# Nanobody design against Orientia tsutsugamushi integrase

The target is integrase from Orientia tsutsugamushi, possibly a single domain of it.

Target sequence: MPVKVFKFTQSALNEIKVPTKEEKIIKCRDIIERNLLWIISYTGFRRFYLGINIGGIYYKIKIGDSPDLTVAKARKKREEA

Starting nanobody, numbered sequentially along the chain: QVQLVESGGGLVQAGGSLRLSCAASGFTVNTGLMRWYRQAPGKEREWVAAIVPNTDQTYYADSVKGRFTISRDNAKNTVYLQMNSLKPEDTAVYYCNVVFYKDFWGSTDYWGQGTQVTVSA

The predicted pose of the binder on its target:
Amino acid sequence: MPVKVFKFTQSALNEIKVPTKEEKIIKCRDIIERNLLWIISYTGFRRFYLGINIGGIYYKIKIGDSPDLTVAKARKKREEA
Amino acid sequence: QVQLVESGGGLVQAGGSLRLSCAASGFTVNTGLMRWYRQAPGKEREWVAAIVPNTDQTYYADSVKGRFTISRDNAKNTVYLQMNSLKPEDTAVYYCNVVFYKDFWGSTDYWGQGTQVTVSA
């Protein structure tokens, strides 16, 4: 599945349709905070992650579920990590 | 070796225009997420504009939308920021940035040295 790269907003994320079982997941990447990622699965979870580089190794860190964690707060969690 | 060199900054009166250039080497500009940031004295660096690789889709901060235009010239391997209707609050050092994605989880970025834009009242 292609990765979607765009400016994250609550409305933009809300408009992404739940993928089919055949599609499995849709992966999204914020253009403002390059480490901020968002995934929606065919089972219905919508989740923010950070991709962080420590010592040349990239780590996947779950930081919260959408919509309870807003885009603005997700970007701020990147600053704290 | 990736390098970004900004130019085109200067002193301009409010209402005026400037075009910033970001000359790239070590990669072709259509392969990276090209971005402009700015930093005013005593403030945090803030995002201004982005152009997505290959698709040419553009995005802008609300404070500059309608006034600034990001563009890409692949033949010159250069990204531009056309700044119109400049205001004193646009005064800042403007930085060019590129993001490369290793995979969905990984990315890296590179920064230019910046170019000063000063907008007088």
């Amino acid at each position: 599945m292609p990765v979607k790269v765009f400016k994250f907003t609550q409305s933009a994320l809300n408009e992404i349709k739940v993928p089919t079982k055949e599609e499995k997941i849709i992966k999204c990447r914020d253009i403002i905070e390059r480490n901020l990622l968002w995934i929606i699965s065919y089972t219905g979870f919508r989740r923010f992650y950070l991709g962080i580089n420590i010592g040349g190794i990239y780590y996947k860190i779950k930081i919260g579920d959408s919509p309870d964690l807003t885009v603005a707060k997700a970007r701020k969690k990147r600053e704290e990590a | 070796q990736v390098q970004l060199v900004e130019s085109g900054g200067g002193l301009v009166q409010a209402g005026g225009s400037l075009r910033l250039s970001c000359a790239a080497s070590g990669f072709t500009v259509n392969t990276g997420l090209m971005r402009w940031y700015r930093q005013a004295p005593g403030k945090e660096r803030e995002w201004v504009a982005a152009i997505v690789p290959n698709t040419d889709q553009t995005y802008y901060a609300d404070s500059v939308k309608g006034r600034f235009t990001i563009s890409r010239d692949n033949a010159k391997n250069t990204v531009y920021l056309q700044m119109n209707s400049l205001k004193p609050e646009d005064t800042a050092v403007y930085y060019c940035n590129v993001v490369f994605y290793k995979d969905f989880w990984g990315s890296t970025d590179y920064w230019g040295q910046g170019t000063q834009v000063t907008v007088s009242a």

All structures here, and the effects of all sequence changes, are computed predictions rather than measurements.

## Positions across the binding loops

What does Asp103Ser do in the binder's CDR3?

Result: It is predicted to be harmless, ranking about level with the starting design, which remains the reference. Both residues hydrogen-bond to target Arg29 through their backbone, which probably explains why the acidic side chain is dispensable.

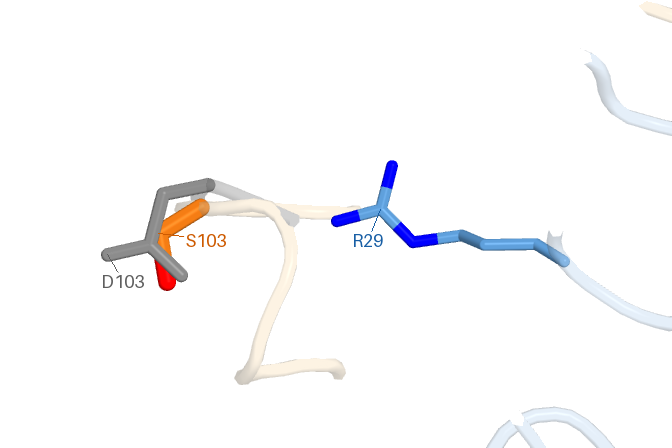
Asp103Ser beside target Arg29, with the old side chain gray, the new one orange and target residues blue. The close-ups each come from a single predicted structure, whose polar contacts are dashed; a bond that most other predictions lack is treated as absent in the text.

How does Ala50Trp in CDR2 fare?

Result: The mutant ranks far lower. Alanine only grazes target Ile31, and with tryptophan the complex cannot be modelled reliably. The bulky ring may simply not fit.

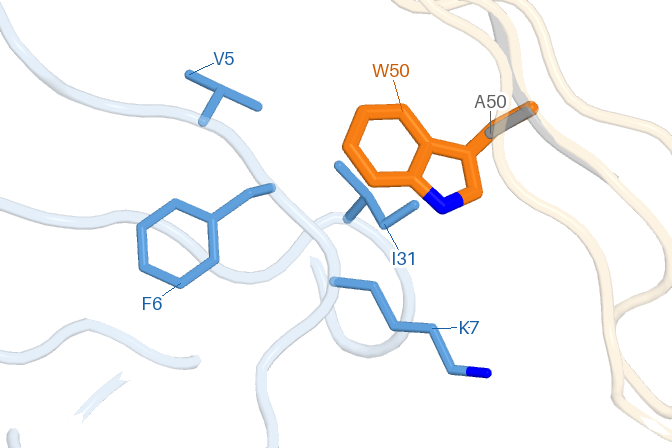
Ala50Trp laid onto the earlier pose, with target Val5, Phe6, Lys7 and Ile31.

What follows from Asn30Ser/Lys102Glu, in CDR1 and CDR3?

Result: This mutant is expected to be a stronger binder and becomes the reference. Position 30 makes no steady target contact either way, and position 102 only brushes target Tyr58. A few contacts elsewhere even disappear, so contacts do not explain the gain, and neither substitution can be credited alone.

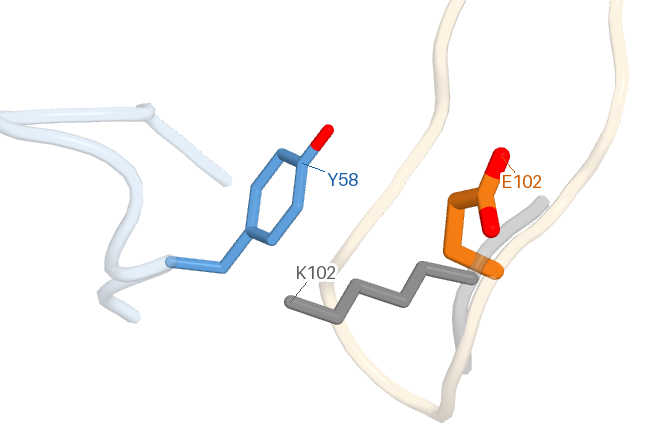
Lys102Glu beside target Tyr58.

## CDR3 and its neighbours

What is the effect of Trp105Gln in CDR3?

Result: It is predicted to be very harmful. Tryptophan packs against target Lys60, whereas glutamine makes a backbone hydrogen bond to target Asn53. Binder Phe104 and Ser107 also lose backbone bonds to target Arg29 and Tyr58, respectively, suggesting that the large ring helps seat the loop.

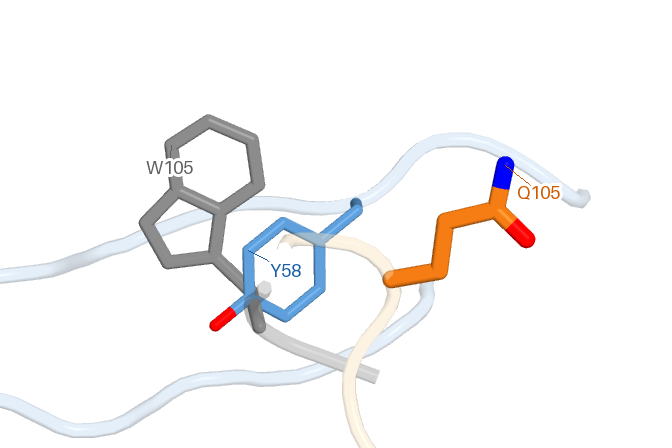
Trp105Gln near target Tyr58, with the old binder laid onto the new pose.

How does Tyr59Leu/Gly106Thr, in CDR2 and CDR3, compare with the reference?

Result: It ranks much worse. Tyr59 lies against target Phe6, Lys7 and Ile31, but leucine reaches only Ile31. Threonine packs on target Tyr58 but lacks glycine's backbone bond to target Arg29. Either loss could matter, and new packing elsewhere on target Ile31 and Val3 apparently does not compensate.

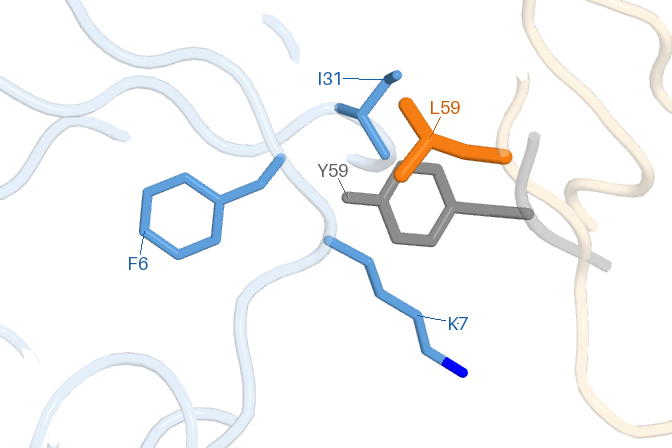
Tyr59Leu with target Phe6, Lys7 and Ile31.

What happens with Val99Asp/Trp105Glu in CDR3?

Result: A far weaker binder is expected, and its placement is uncertain. Val99 and Trp105 rest against target Arg34 and Lys60, respectively. Acids might seem natural partners for these basic residues, but nonpolar packing along their long side chains may matter more.

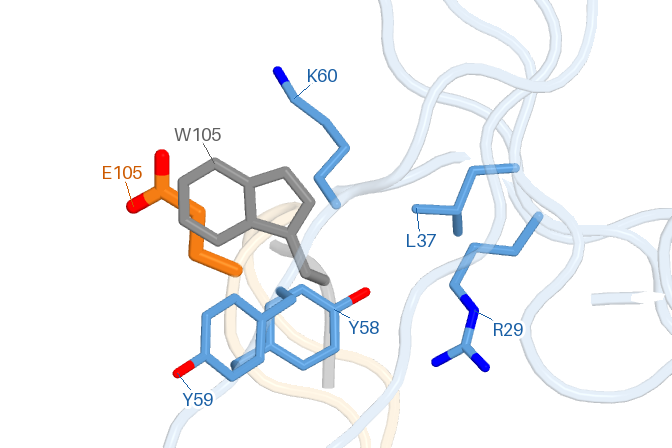
Trp105Glu with target Arg29, Leu37, Tyr58, Tyr59 and Lys60.

Where does Phe104Tyr/Ser107Thr, also in CDR3, rank?

Result: It ranks far lower, with no dependable binding arrangement. In the reference, Phe104 makes a backbone bond to target Arg29, and Ser107 hydrogen-bonds to target Arg34, Asn35 and Tyr58. An added hydroxyl or methyl group could disturb a close fit, though the two effects cannot be separated.

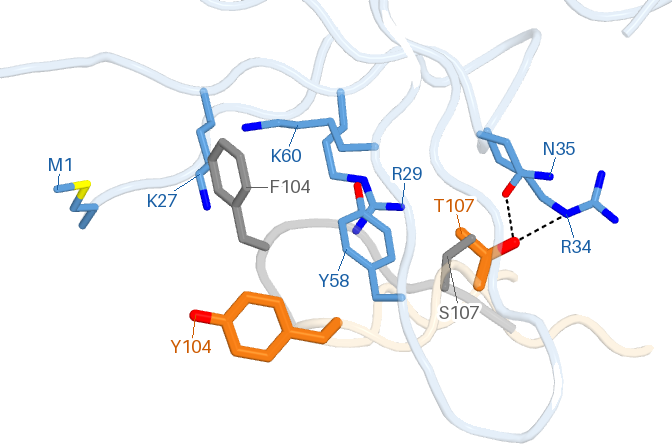
Phe104Tyr/Ser107Thr with target residues including Lys27, Arg29, Arg34, Asn35 and Tyr58.

## Around CDR1 and CDR2

What does Leu33Gly/Tyr59Gly do in CDR1 and CDR2?

Result: The pair is predicted to be strongly harmful, leaving the complex poorly defined. Both original side chains cover target Ile31, and Tyr59 also meets target Phe6 and Lys7. Glycines presumably strip away this packing and may loosen the backbone.

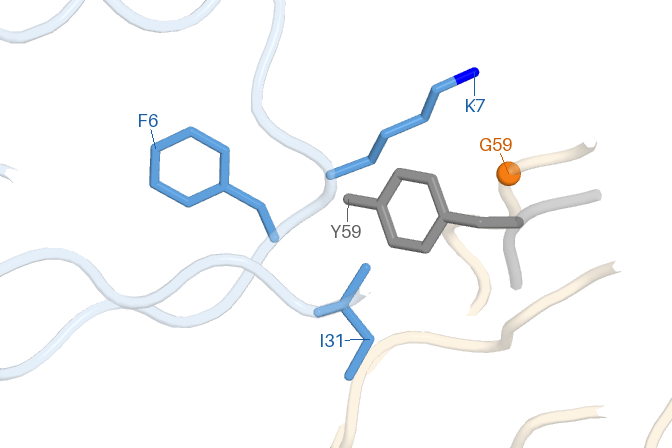
Tyr59Gly with target Phe6, Lys7 and Ile31.

How does Gln57Val in CDR2 affect the design?

Result: Its rank is essentially unchanged, and the reference stays. Neither residue makes steady contact with the target, consistent with a position that accepts polar or nonpolar side chains.

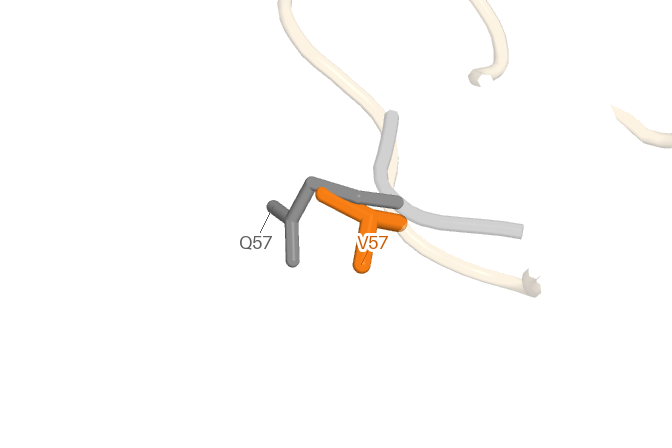
Gln57Val, with no target residue close enough to be drawn.

What about Arg35Asn in CDR1?

Result: This mutant is expected to be a much weaker binder, and no trustworthy pose emerges. Binder Arg35 hydrogen-bonds to the backbone of target Ile31 and Ile32, despite lying near the like charge of target Arg34. Asparagine removes that repulsion but is probably too short to make the same bonds.

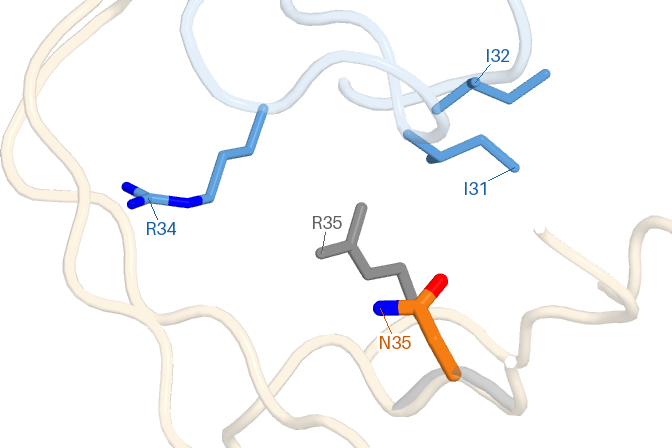
Arg35Asn laid onto the earlier pose, with target Ile31, Ile32 and Arg34.

What comes of Ala50Ser/Asp109Tyr, in CDR2 and CDR3?

Result: It ranks far worse and cannot be placed with confidence. Asp109 packs on target Arg34 and forms a salt bridge with it, which neutral tyrosine cannot do. That is a plausible cause, but serine also introduces a polar group beside target Ile31.

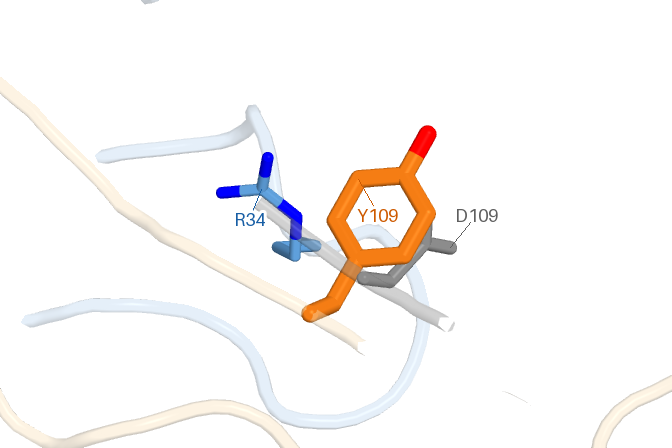
Asp109Tyr beside target Arg34.

## The CDR3 stretch near target Arg34 and Tyr58

What is the effect of Ser107Ile?

Result: The substitution is predicted to be very harmful, and the binding geometry becomes uncertain. Serine bonds to target Arg34 and Tyr58 through its backbone, and to Arg34 and Asn35 through its hydroxyl. Isoleucine lacks the hydroxyl, and its branched bulk may crowd this polar site.

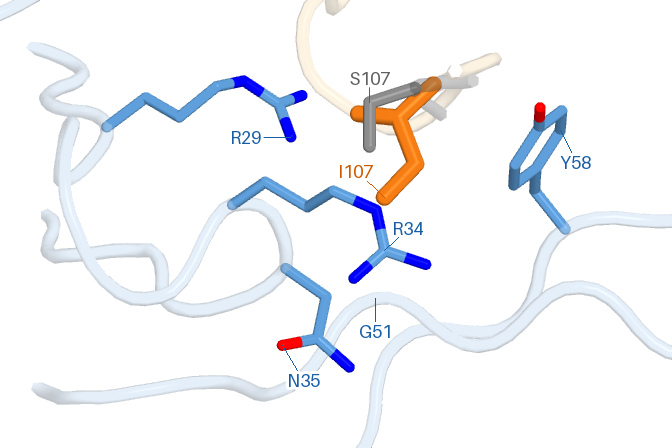
Ser107Ile with target Arg29, Arg34, Asn35, Gly51 and Tyr58.

How does Arg35Lys/Phe104Leu/Ser107Gly, spanning CDR1 and CDR3, fare?

Result: It ranks much lower, without a reliable model of the complex. Lysine keeps the charge but lacks the guanidinium group that bonds to the backbone of target Ile31 and Ile32. Leucine removes a ring where the binder's backbone meets target Arg29, and glycine removes the hydroxyl serving target Arg34 and Asn35. Any of these could contribute.

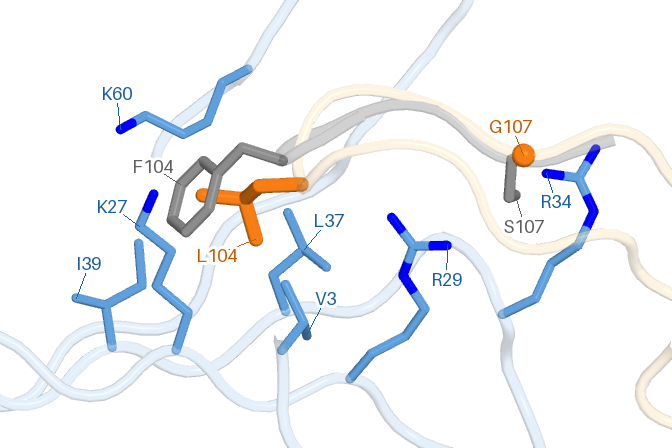
Phe104Leu/Ser107Gly with target residues including Val3, Arg29, Arg34, Leu37 and Ile39.

What does Gly106Arg do in CDR3?

Result: A stronger binder is expected, and it becomes the reference. Arginine keeps the backbone bond to target Arg29 and adds packing on target Tyr58. Threonine also reached that ring but lost the bond, so having both may be what helps. Elsewhere, binder Asp62 gains a salt bridge to target Lys7, while Ser107 loses its bonds to target Asn35 and Tyr58.

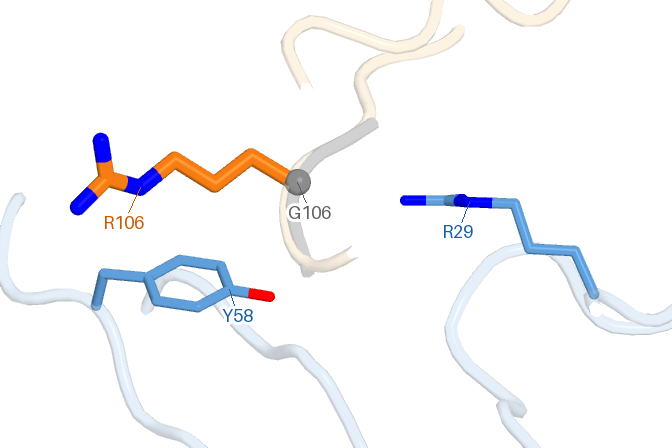
Gly106Arg with target Arg29 and Tyr58.

## The wider CDR surface

Where does Asp56Asn/Gln57Val/Phe100Leu, in CDR2 and CDR3, rank?

Result: It ranks higher, and all three substitutions are carried into the new reference. None of these positions steadily touches the target, before or after. Binder Val52 gains packing on target Val5, while binder Tyr37 loses a bond to the backbone of target Ile32. The benefit seems indirect and cannot be assigned to one substitution, although Gln57Val alone made little difference earlier.

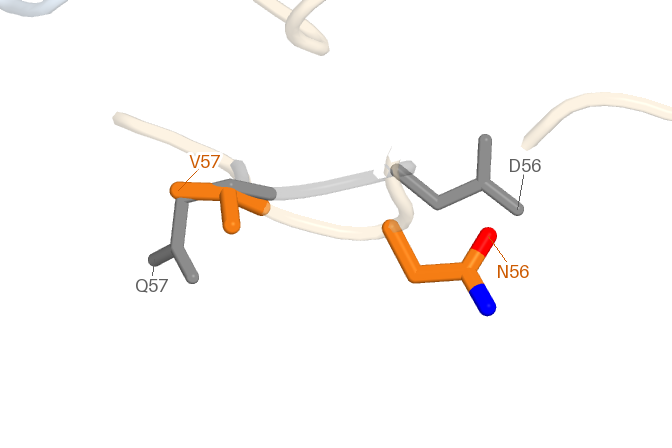
Asp56Asn/Gln57Val, with no target residue near enough to be drawn.

What happens with Leu33Met/Phe104Trp/Arg106Lys, in CDR1 and CDR3?

Result: The combination is predicted to be harmless but no improvement, so it is not kept. Methionine still packs on target Ile31, and lysine on target Tyr58. Tryptophan retains phenylalanine's packing on target Val3, Lys27, Leu37 and Ile39 and its backbone bond to Arg29, but not its packing on Cys28 and Arg29. Binder Trp105 loses some contacts while other residues gain some, perhaps evening out.

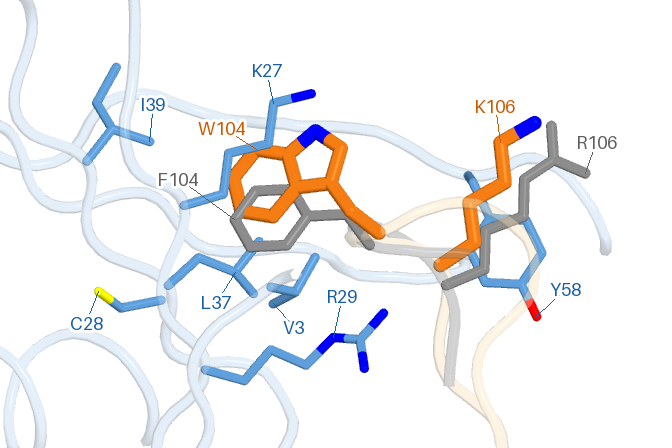
Phe104Trp/Arg106Lys with target Val3, Lys27, Cys28, Arg29, Leu37, Ile39 and Tyr58.

How does Trp105Arg/Asp109Leu in CDR3 compare?

Result: It is expected to be a far weaker binder, with an unresolved pose. In this reference, Trp105 packs against target Leu37, Ile39, Tyr49 and Lys60, a largely nonpolar surface that probably suits arginine poorly. Leucine also forfeits the salt bridge to target Arg34.

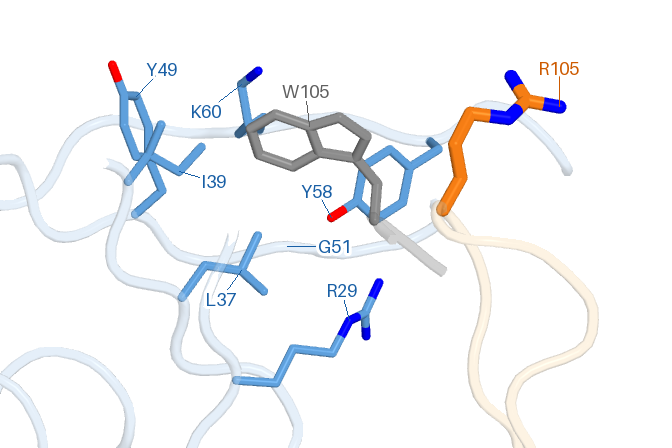
Trp105Arg with target residues including Leu37, Ile39, Tyr49 and Lys60.

What follows from Val52Arg/Tyr101Ile, in CDR2 and CDR3?

Result: The mutant ranks far worse, and its position on the target is unclear. Val52 rests on target Val5, and Tyr101 on target Arg29. A long charged side chain may fit the first site badly, while isoleucine offers no aromatic face to the second.

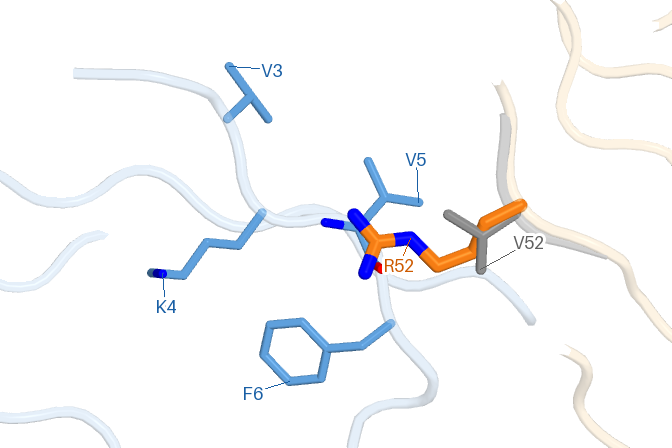
Val52Arg laid onto the earlier pose, with target Val3, Lys4, Val5 and Phe6.

What is the effect of Leu33Trp in CDR1?

Result: It is predicted to be highly harmful, and the model settles on no convincing complex. Leucine packs on target Ile31, as methionine did in a mutant of similar rank. The larger, rigid ring probably exceeds the available space.

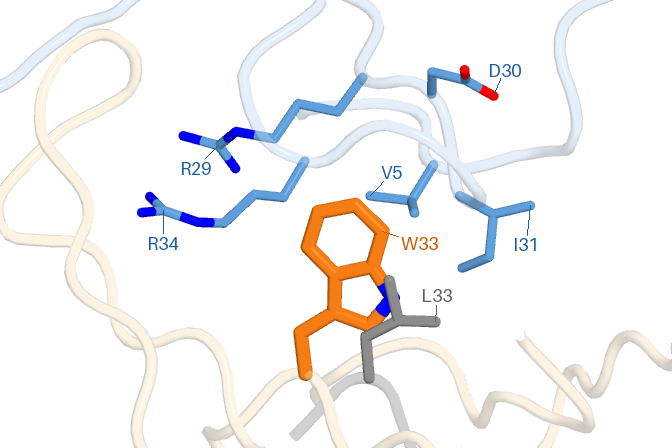
Leu33Trp with target Val5, Arg29, Asp30, Ile31 and Arg34.

## The whole interface

The best design carries Asn30Ser/Asp56Asn/Gln57Val/Phe100Leu/Lys102Glu/Gly106Arg. It ranks far higher than the starting nanobody, and its interface is predicted with confidence.

Final sequence: QVQLVESGGGLVQAGGSLRLSCAASGFTVSTGLMRWYRQAPGKEREWVAAIVPNTNVTYYADSVKGRFTISRDNAKNTVYLQMNSLKPEDTAVYYCNVVLYEDFWRSTDYWGQGTQVTVSA

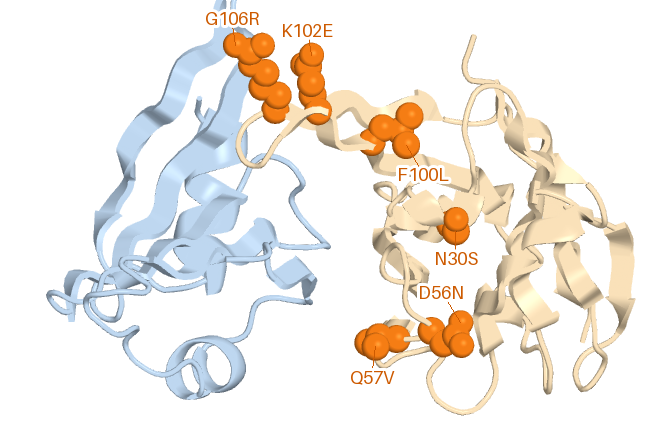
The final complex, with the target pale blue, the binder pale orange and side chains that differ from the start as orange spheres.

The predictions favor aromatic residues at binder positions 104 and 105, covering the target's strands around Leu37 and Ile39. Phenylalanine, or apparently tryptophan, suits 104, and every mutant lacking Trp105 ranks far lower. At 106, they favor a long basic side chain against target Tyr58. Target Arg29 receives packing from binder Tyr101 and backbone bonds from 103 and 104, with either aspartate or serine acceptable at 103.

Around target Arg34, the favored binder residues are nonpolar Val99, small polar Ser107 and acidic Asp109. The target's Ile31 and Ile32 loop is best met by binder Arg35 bonding to its backbone, a medium-sized nonpolar residue at 33, and framework Trp47. Binder Tyr59 and Val52 extend the packing over target Val5, Phe6 and Lys7. The evidence for positions 52, 59, 99, 101, 104 and 109 comes only from combined substitutions.

The predictions argue against tryptophan at binder positions 33 or 50, a shorter side chain at 35, branched bulk at 107, and polar or charged replacements for Trp105. They favor preserving this core while varying positions with little direct target contact, such as 30, 56, 57, 100 and 102.